Interviewer: What is the target?

Designer: Cts2N, a type VI secretion system protein from Enterobacteriaceae, or possibly one domain of it. The binder is a nanobody.

Interviewer: The target sequence is: MIETVPDANDNAPVAVDIVAVSDSALTPTVQALTAAQWFNAKSQLLRDAPDGLRVWSLELVPGSRFVANENPLLGAQAEAILLFARYRSEGEHRLRLDNDNALHLLLMTDEAVLAP

The starting nanobody, numbered sequentially along its chain, is: QVQLQESGGGLVQPGGSLRLSCTASESFRRIVIMGWYRQISGKERELVARIRIHFGETDYSDSVKGRFTITRDNTKNTVYLQMNSLKRGDTAVYYCNAWVARGNKLEEIWGQGTQVTVSS

Backbone model:
């Protein structure tokens, strides 16, 4: 579930990429990226490693609740799962996710936060 | 650090009413859930009421449903607990509680507590 507060990102949609990294050689590189760097490099990284990365792309509207009935990354045996939230504000805007848990994400005004 | 300041406790007769207030030291933009717990003497703290700040959804314990109402005023960074039809069993210390976004994690914070005494 992803909940987006009404004033998120200066009332602009938040792009969210959930990235499953299955090639352990890529993990240090992807883990070091900020969200801005990820979104700028995304197309090239996917071309360079077509089998090492899987991406689920979402765009979240301020004030919305999103509940996915399907997880397109479900069943992926990933070494790491990372989330990048494209905020206009400064910050890394990167989260490391658990492989085996349902996601409860809060898109706050200027940052993404994991709820327990 | 976000701090919670409670007010509105006191002594009231059975059947009476009180309104508790809890003001956060900063904007509700970073506050996810805010609410009230109470501690009856000799017992553990128990949920009374809570509200999701950004979406307005409320949750009440069964013992207070229909008698207590939680509301928010985002312009004053304040949550209110309207307590009607008070009973002697409502006598407790009432604690404001909040879950606050700090970085990419939630942090739980508590107020100092305010005494509510229902006695004739």

Where is the site?

Designer: It spans strands and loops, including the target's E3, V5, R65, L95 and the stretch from L106 to P116. The nanobody approaches with all three CDR loops. Every structure and outcome here is a computer prediction, not a laboratory measurement.

Interviewer: Is the L106F mutant predicted to bind less well than the starting design, our first incumbent?

Designer: Yes, far less well. The binder's L106, in CDR3, nestles against the target's L106, V113, A115 and P116. With phenylalanine, the nanobody cannot be placed reliably. The ring is hydrophobic too, but probably too bulky here.

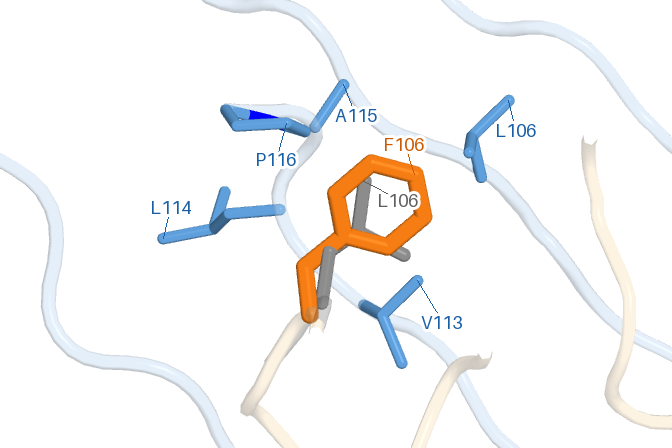
L106F beside target L106 and V113 to P116, with the old side chain gray, the new one orange and target residues blue. Throughout, dashed lines are the polar contacts of just the one model drawn; only those that persist from model to model count as bonds in the text.

Interviewer: Should F55Y be considered a downgrade?

Designer: Yes, a predicted downgrade. The binder's F55, in CDR2, rests against target E3. Tyrosine adds only a hydroxyl, yet the pose becomes uncertain. That polar tip may have no comfortable place.

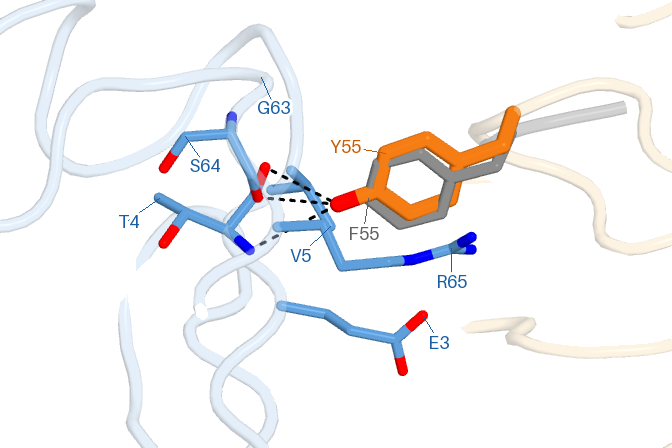
F55Y near target E3, T4, V5 and R65.

Interviewer: Any binding benefit from F55L+G103R?

Designer: None, it's a large predicted liability. CDR2 gives up its ring against target E3, while CDR3's G103, which grazes target E111, A112 and V113, becomes long and positive. No dependable pose emerges, and either swap could be responsible.

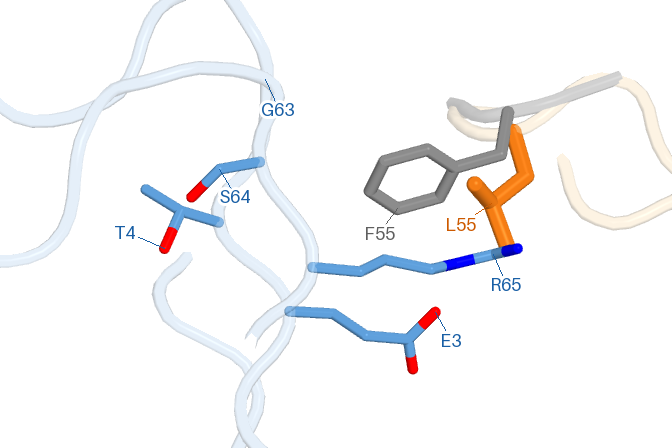
F55L, laid onto the earlier design's pose, near target E3, T4 and R65.

Interviewer: Does G103Y bind less well than the incumbent?

Designer: Yes, less well in the prediction. A large ring replaces the glycine skirting target E111, and the placement becomes unreliable. The loop may have little room there.

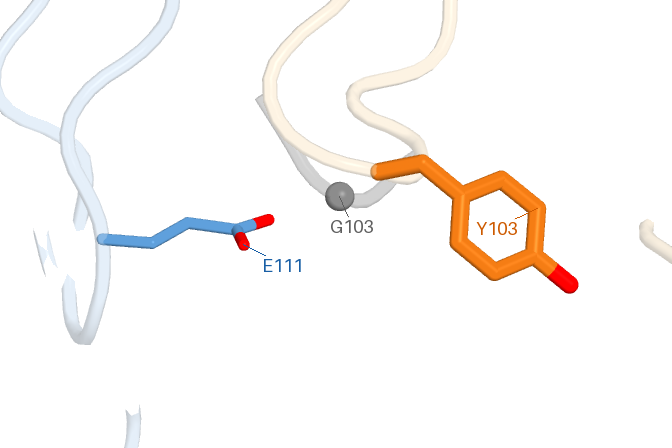
G103Y beside target E111.

Interviewer: Is K105Q a step down?

Designer: No, essentially a lateral move in the model. Lysine and glutamine both just brush target V113, so this CDR3 position's positive charge seems dispensable. The incumbent stays.

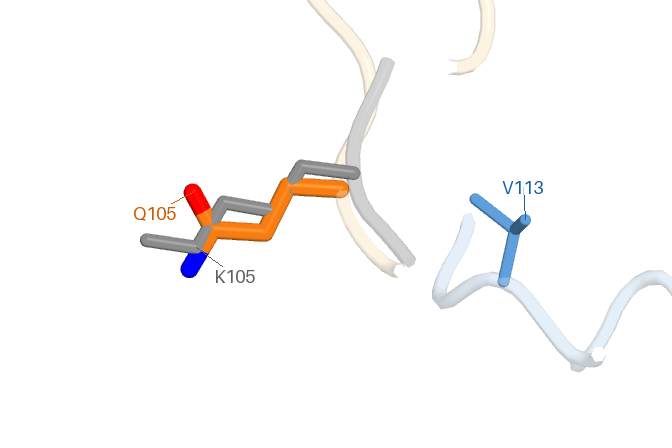
K105Q beside target V113.

Interviewer: Any gain from L106Y?

Designer: None, it's a predicted liability. Leucine's fit against the target's hydrophobic L106, V113, A115 and P116 gives way to an uncertain pose. Two aromatics have now lost here, which suggests a size or shape limit.

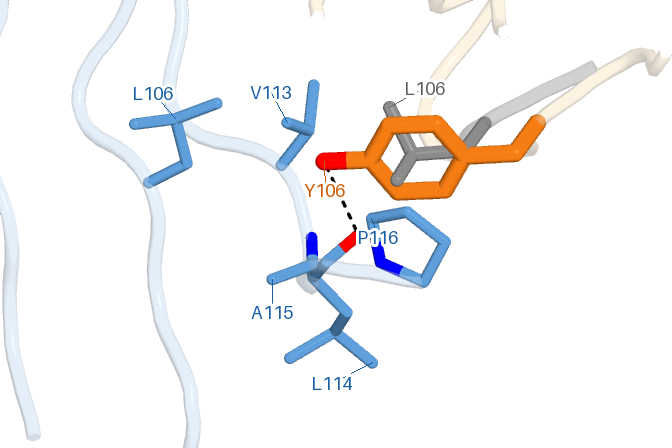
L106Y beside target L106 and V113 to P116.

Interviewer: Does A101F weaken binding?

Designer: Yes, greatly, by prediction. The binder's A101, in CDR3, sets its methyl group against target V113. Phenylalanine leaves no trustworthy pose, plausibly because its ring needs far more space.

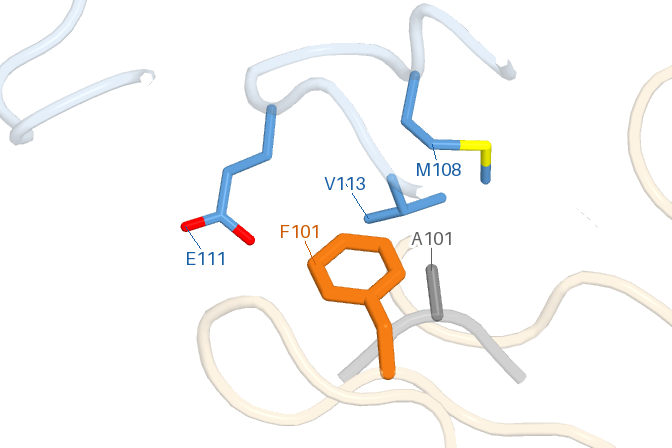
A101F near target M108, E111 and V113.

Interviewer: Would you call R52Y+F55S a downgrade?

Designer: Yes, a computed downgrade. In CDR2, R52 forms a salt bridge with target E3, despite lying near the positive R65, and F55 leans on that same glutamate. Removing both charge and ring leaves the pose unsettled, though I can't divide the blame.

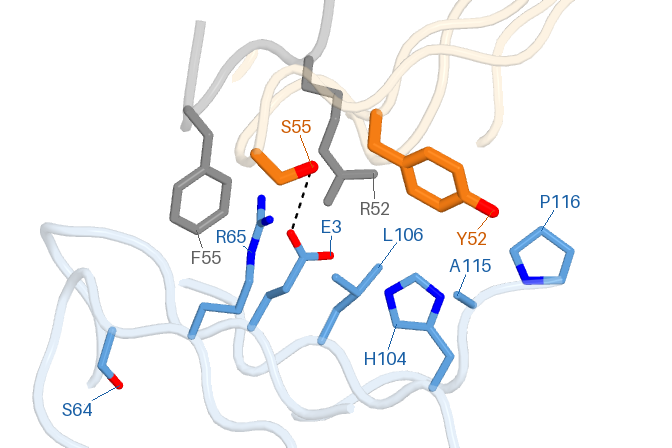
R52Y+F55S with target residues including E3, S64 and R65.

Interviewer: Any binding benefit from R102V+G103S?

Designer: Yes, a predicted benefit. Position 102 has no lasting target contact before or after, and serine at 103 has none either. Nearby, however, the binder's N104 gains a hydrogen bond to the backbone of target A112. The pair may help indirectly by shaping CDR3. Both swaps enter the new incumbent.

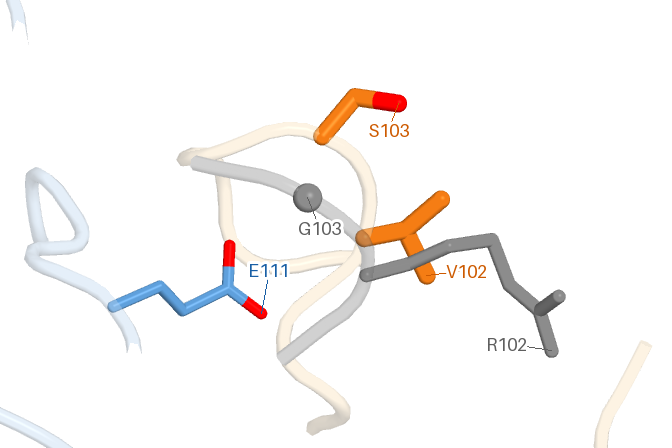
R102V+G103S near target E111.

Interviewer: Does F55L+L106F bind less well than this incumbent?

Designer: Yes, the prediction is far worse. The binder's F55 now lies across target E3, T4 and V5, and its L106 against target L106, V113 and A115. Changing both leaves no reliable placement. L106F has already lost on its own, so this says little about F55L.

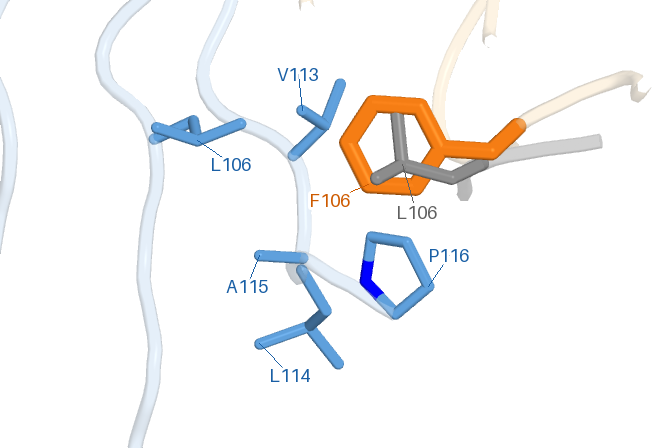
L106F beside target L106 and V113 to P116.

Interviewer: Is V32I a downgrade?

Designer: Yes, a large one in the model. The binder's V32, in CDR1, sits against target L106 and M108. Isoleucine is only one carbon larger, yet the pose becomes doubtful, suggesting a very tight fit.

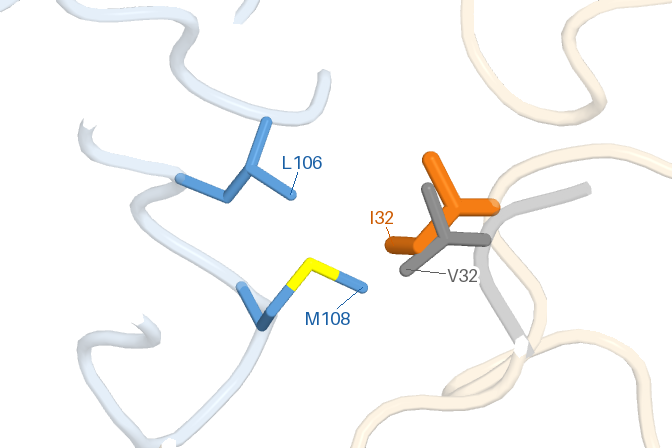
V32I beside target L106 and M108.

Interviewer: Anything gained from R30G+I31L+F55Y+L106G?

Designer: Nothing, it's a severe predicted liability. In CDR1, R30 and I31 only graze target M108, with R30 also near E111. The other swaps add the hydroxyl that hurt before and remove the side chain meeting target L106, V113 and A115. The pose is unreliable, and no single cause can be separated out.

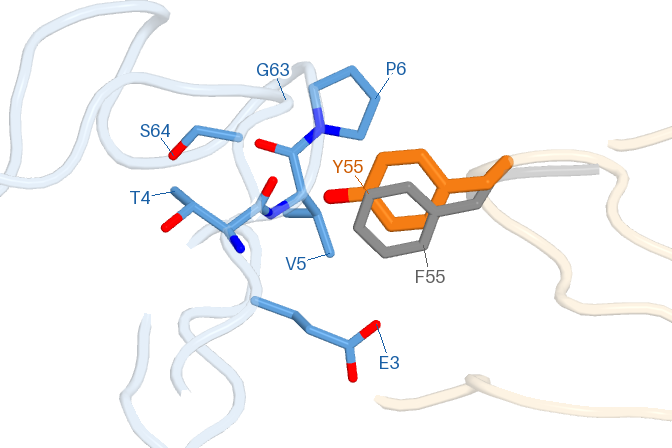
F55Y, laid onto the earlier design's pose, near target E3 to P6.

Interviewer: Does K105A bind less well?

Designer: Yes, less well as modelled. Alanine skims target V113 and L114 just as lysine does, and the binder's L106 even picks up target P116. The contacts don't explain the loss.

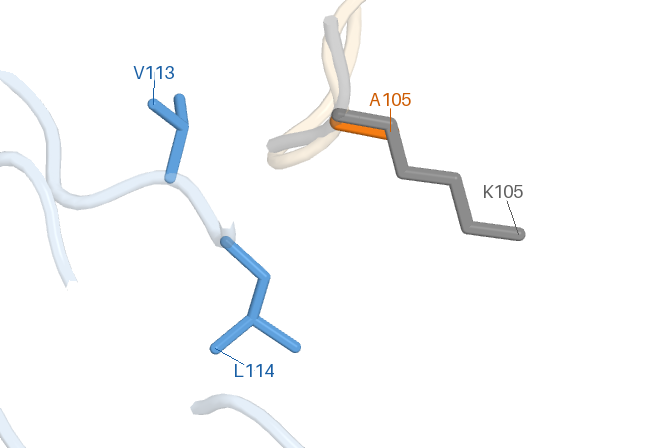
K105A beside target V113 and L114.

Interviewer: Should R52Y alone count as a downgrade?

Designer: Yes, a large predicted one. Tyrosine cannot form arginine's salt bridge with target E3, and no convincing pose remains. That pairing appears to outweigh any repulsion from target R65, although the ring may also fit poorly.

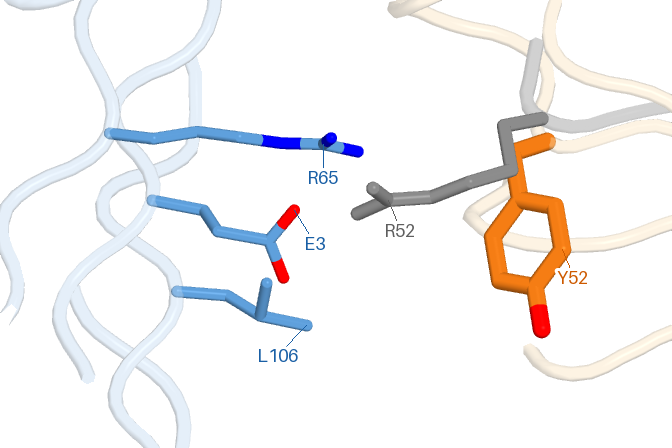
R52Y near target E3, R65 and L106.

Interviewer: Any benefit from R29Q?

Designer: None, it's a computed liability. The binder's R29, in CDR1, rests on target T109 and forms a salt bridge with D110. Glutamine keeps the first contact but loses the second. The binder's L106 gains target P116, yet the lost charge pair seems to matter more.

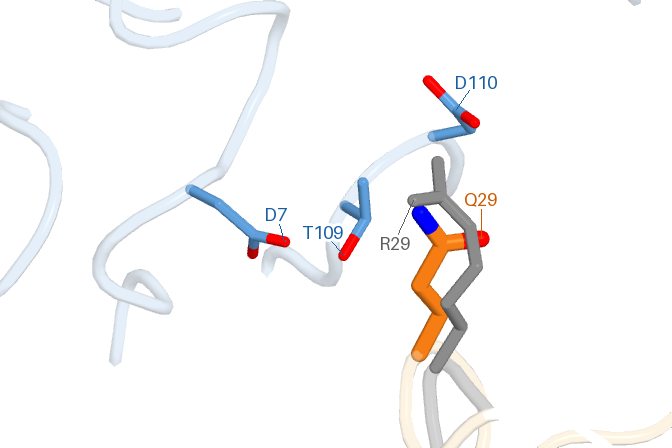
R29Q near target D7, T109 and D110.

Interviewer: Does N104G bind less well than the incumbent?

Designer: No, it's predicted to bind better. In CDR3, N104 touches target L95 and hydrogen-bonds to E111 and the backbones of A112 and L114. Glycine loses L95 and A112 but bonds through its own backbone to E111 and L114. The lost contacts don't explain a gain, though glycine might relieve strain in this version of the loop. N104G is carried forward.

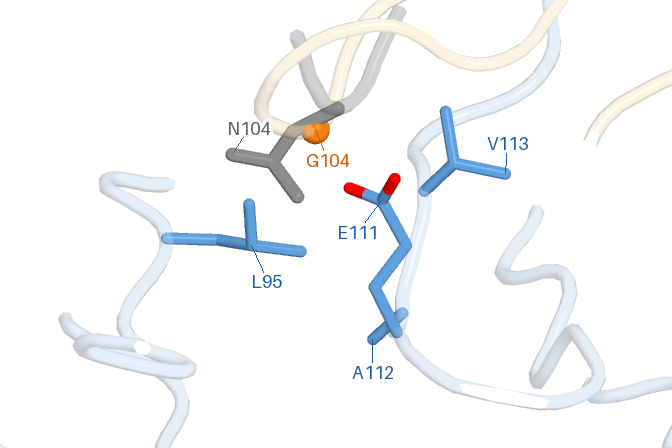
N104G near target L95, E111, A112 and V113.

Interviewer: Is E57D+S103D+K105E+L106V a downgrade?

Designer: No, a predicted upgrade. In CDR2, the shorter D57 loses glutamate's salt bridge with target R65. In CDR3, D103 makes a backbone hydrogen bond to target E111, which serine only grazed, and E105 still brushes V113. V106 keeps target V113 and trades A115 for P116, which the binder's W99 now meets as well. CDR3 may be seating better, but no swap earns the credit alone. All four join the incumbent.

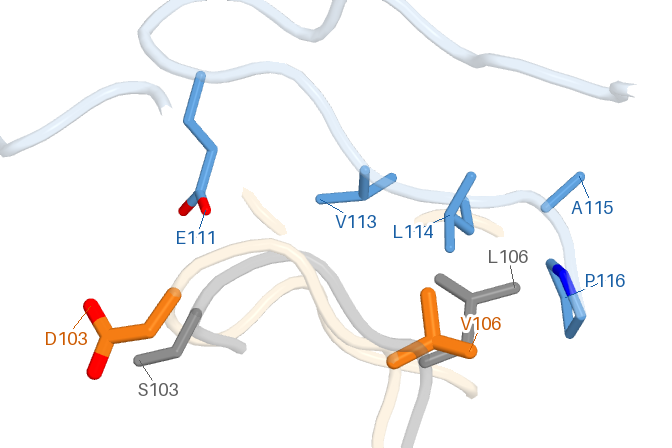
L106V and S103D near target E111 and V113 to P116.

Interviewer: Any binding benefit from G104N?

Designer: Yes, a predicted benefit. The restored asparagine keeps the backbone bond to target E111, lies against H93 and L95, and hydrogen-bonds to the backbones of H93 and A112. The bond to L114 goes. Elsewhere, the binder's A101 gains target E111 and its V32 loses target L106. Asparagine reaches H93 this time, so its value probably depends on the swaps made in between. This becomes the incumbent.

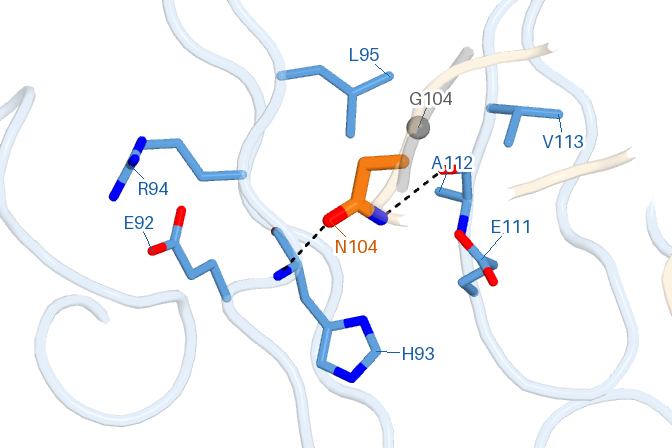
G104N near target H93, L95, E111 and A112.

Interviewer: Does R29H+I31L+A101K+V102F bind less well?

Designer: Yes, far less well by prediction. Mostly neutral histidine replaces the arginine paired with target D110, and long lysine replaces the alanine against E111. I31 and V102 had only glancing contact with target M108 and E111, respectively. The pose becomes uncertain. Lost charge and added bulk would fit earlier results, but neither is isolated here.

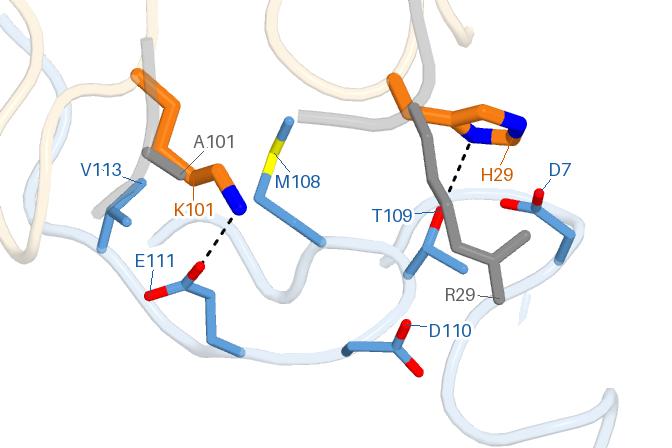
A101K and R29H near target M108 to E111 and V113.

Interviewer: Which design is best overall?

Designer: The incumbent after G104N. It differs from the start by E57D+R102V+G103D+K105E+L106V, and is predicted to bind far better, with a confidently modelled interface.

Its sequence is: QVQLQESGGGLVQPGGSLRLSCTASESFRRIVIMGWYRQISGKERELVARIRIHFGDTDYSDSVKGRFTITRDNTKNTVYLQMNSLKRGDTAVYYCNAWVAVDNEVEEIWGQGTQVTVSS

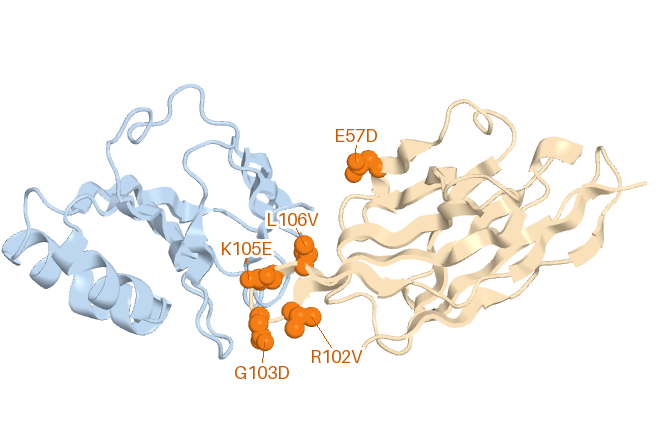
The final complex, with the target pale blue, the binder pale orange and side chains that differ from the start as orange spheres.

Interviewer: What does this target want from a binder?

Designer: The predictions favor two arginines meeting acidic residues: the binder's R29 with target D110, and its R52 with E3. The salt bridge to target R65 is absent from the best design. They also favor closely fitted side chains: V32 against target M108, and F55 across E3 to V5, with H54 alongside at V5 and M108.

In CDR3, they favor a small A101 by target E111 and a compact hydrophobic residue at 106 against V113 and P116, joined by W99 at P116. Serine and aspartate at 103 both appear in improved mutants. Position 104 depends on its surroundings, and in the final loop asparagine does better than glycine, bonding to the target's backbone. At 105, the long polar lysine, glutamine and glutamate seem tolerated, while alanine loses ground.

The predictions argue against removing either arginine, adding a hydroxyl to F55, enlarging V32 even slightly, or putting aromatic rings at 101, 103 or 106.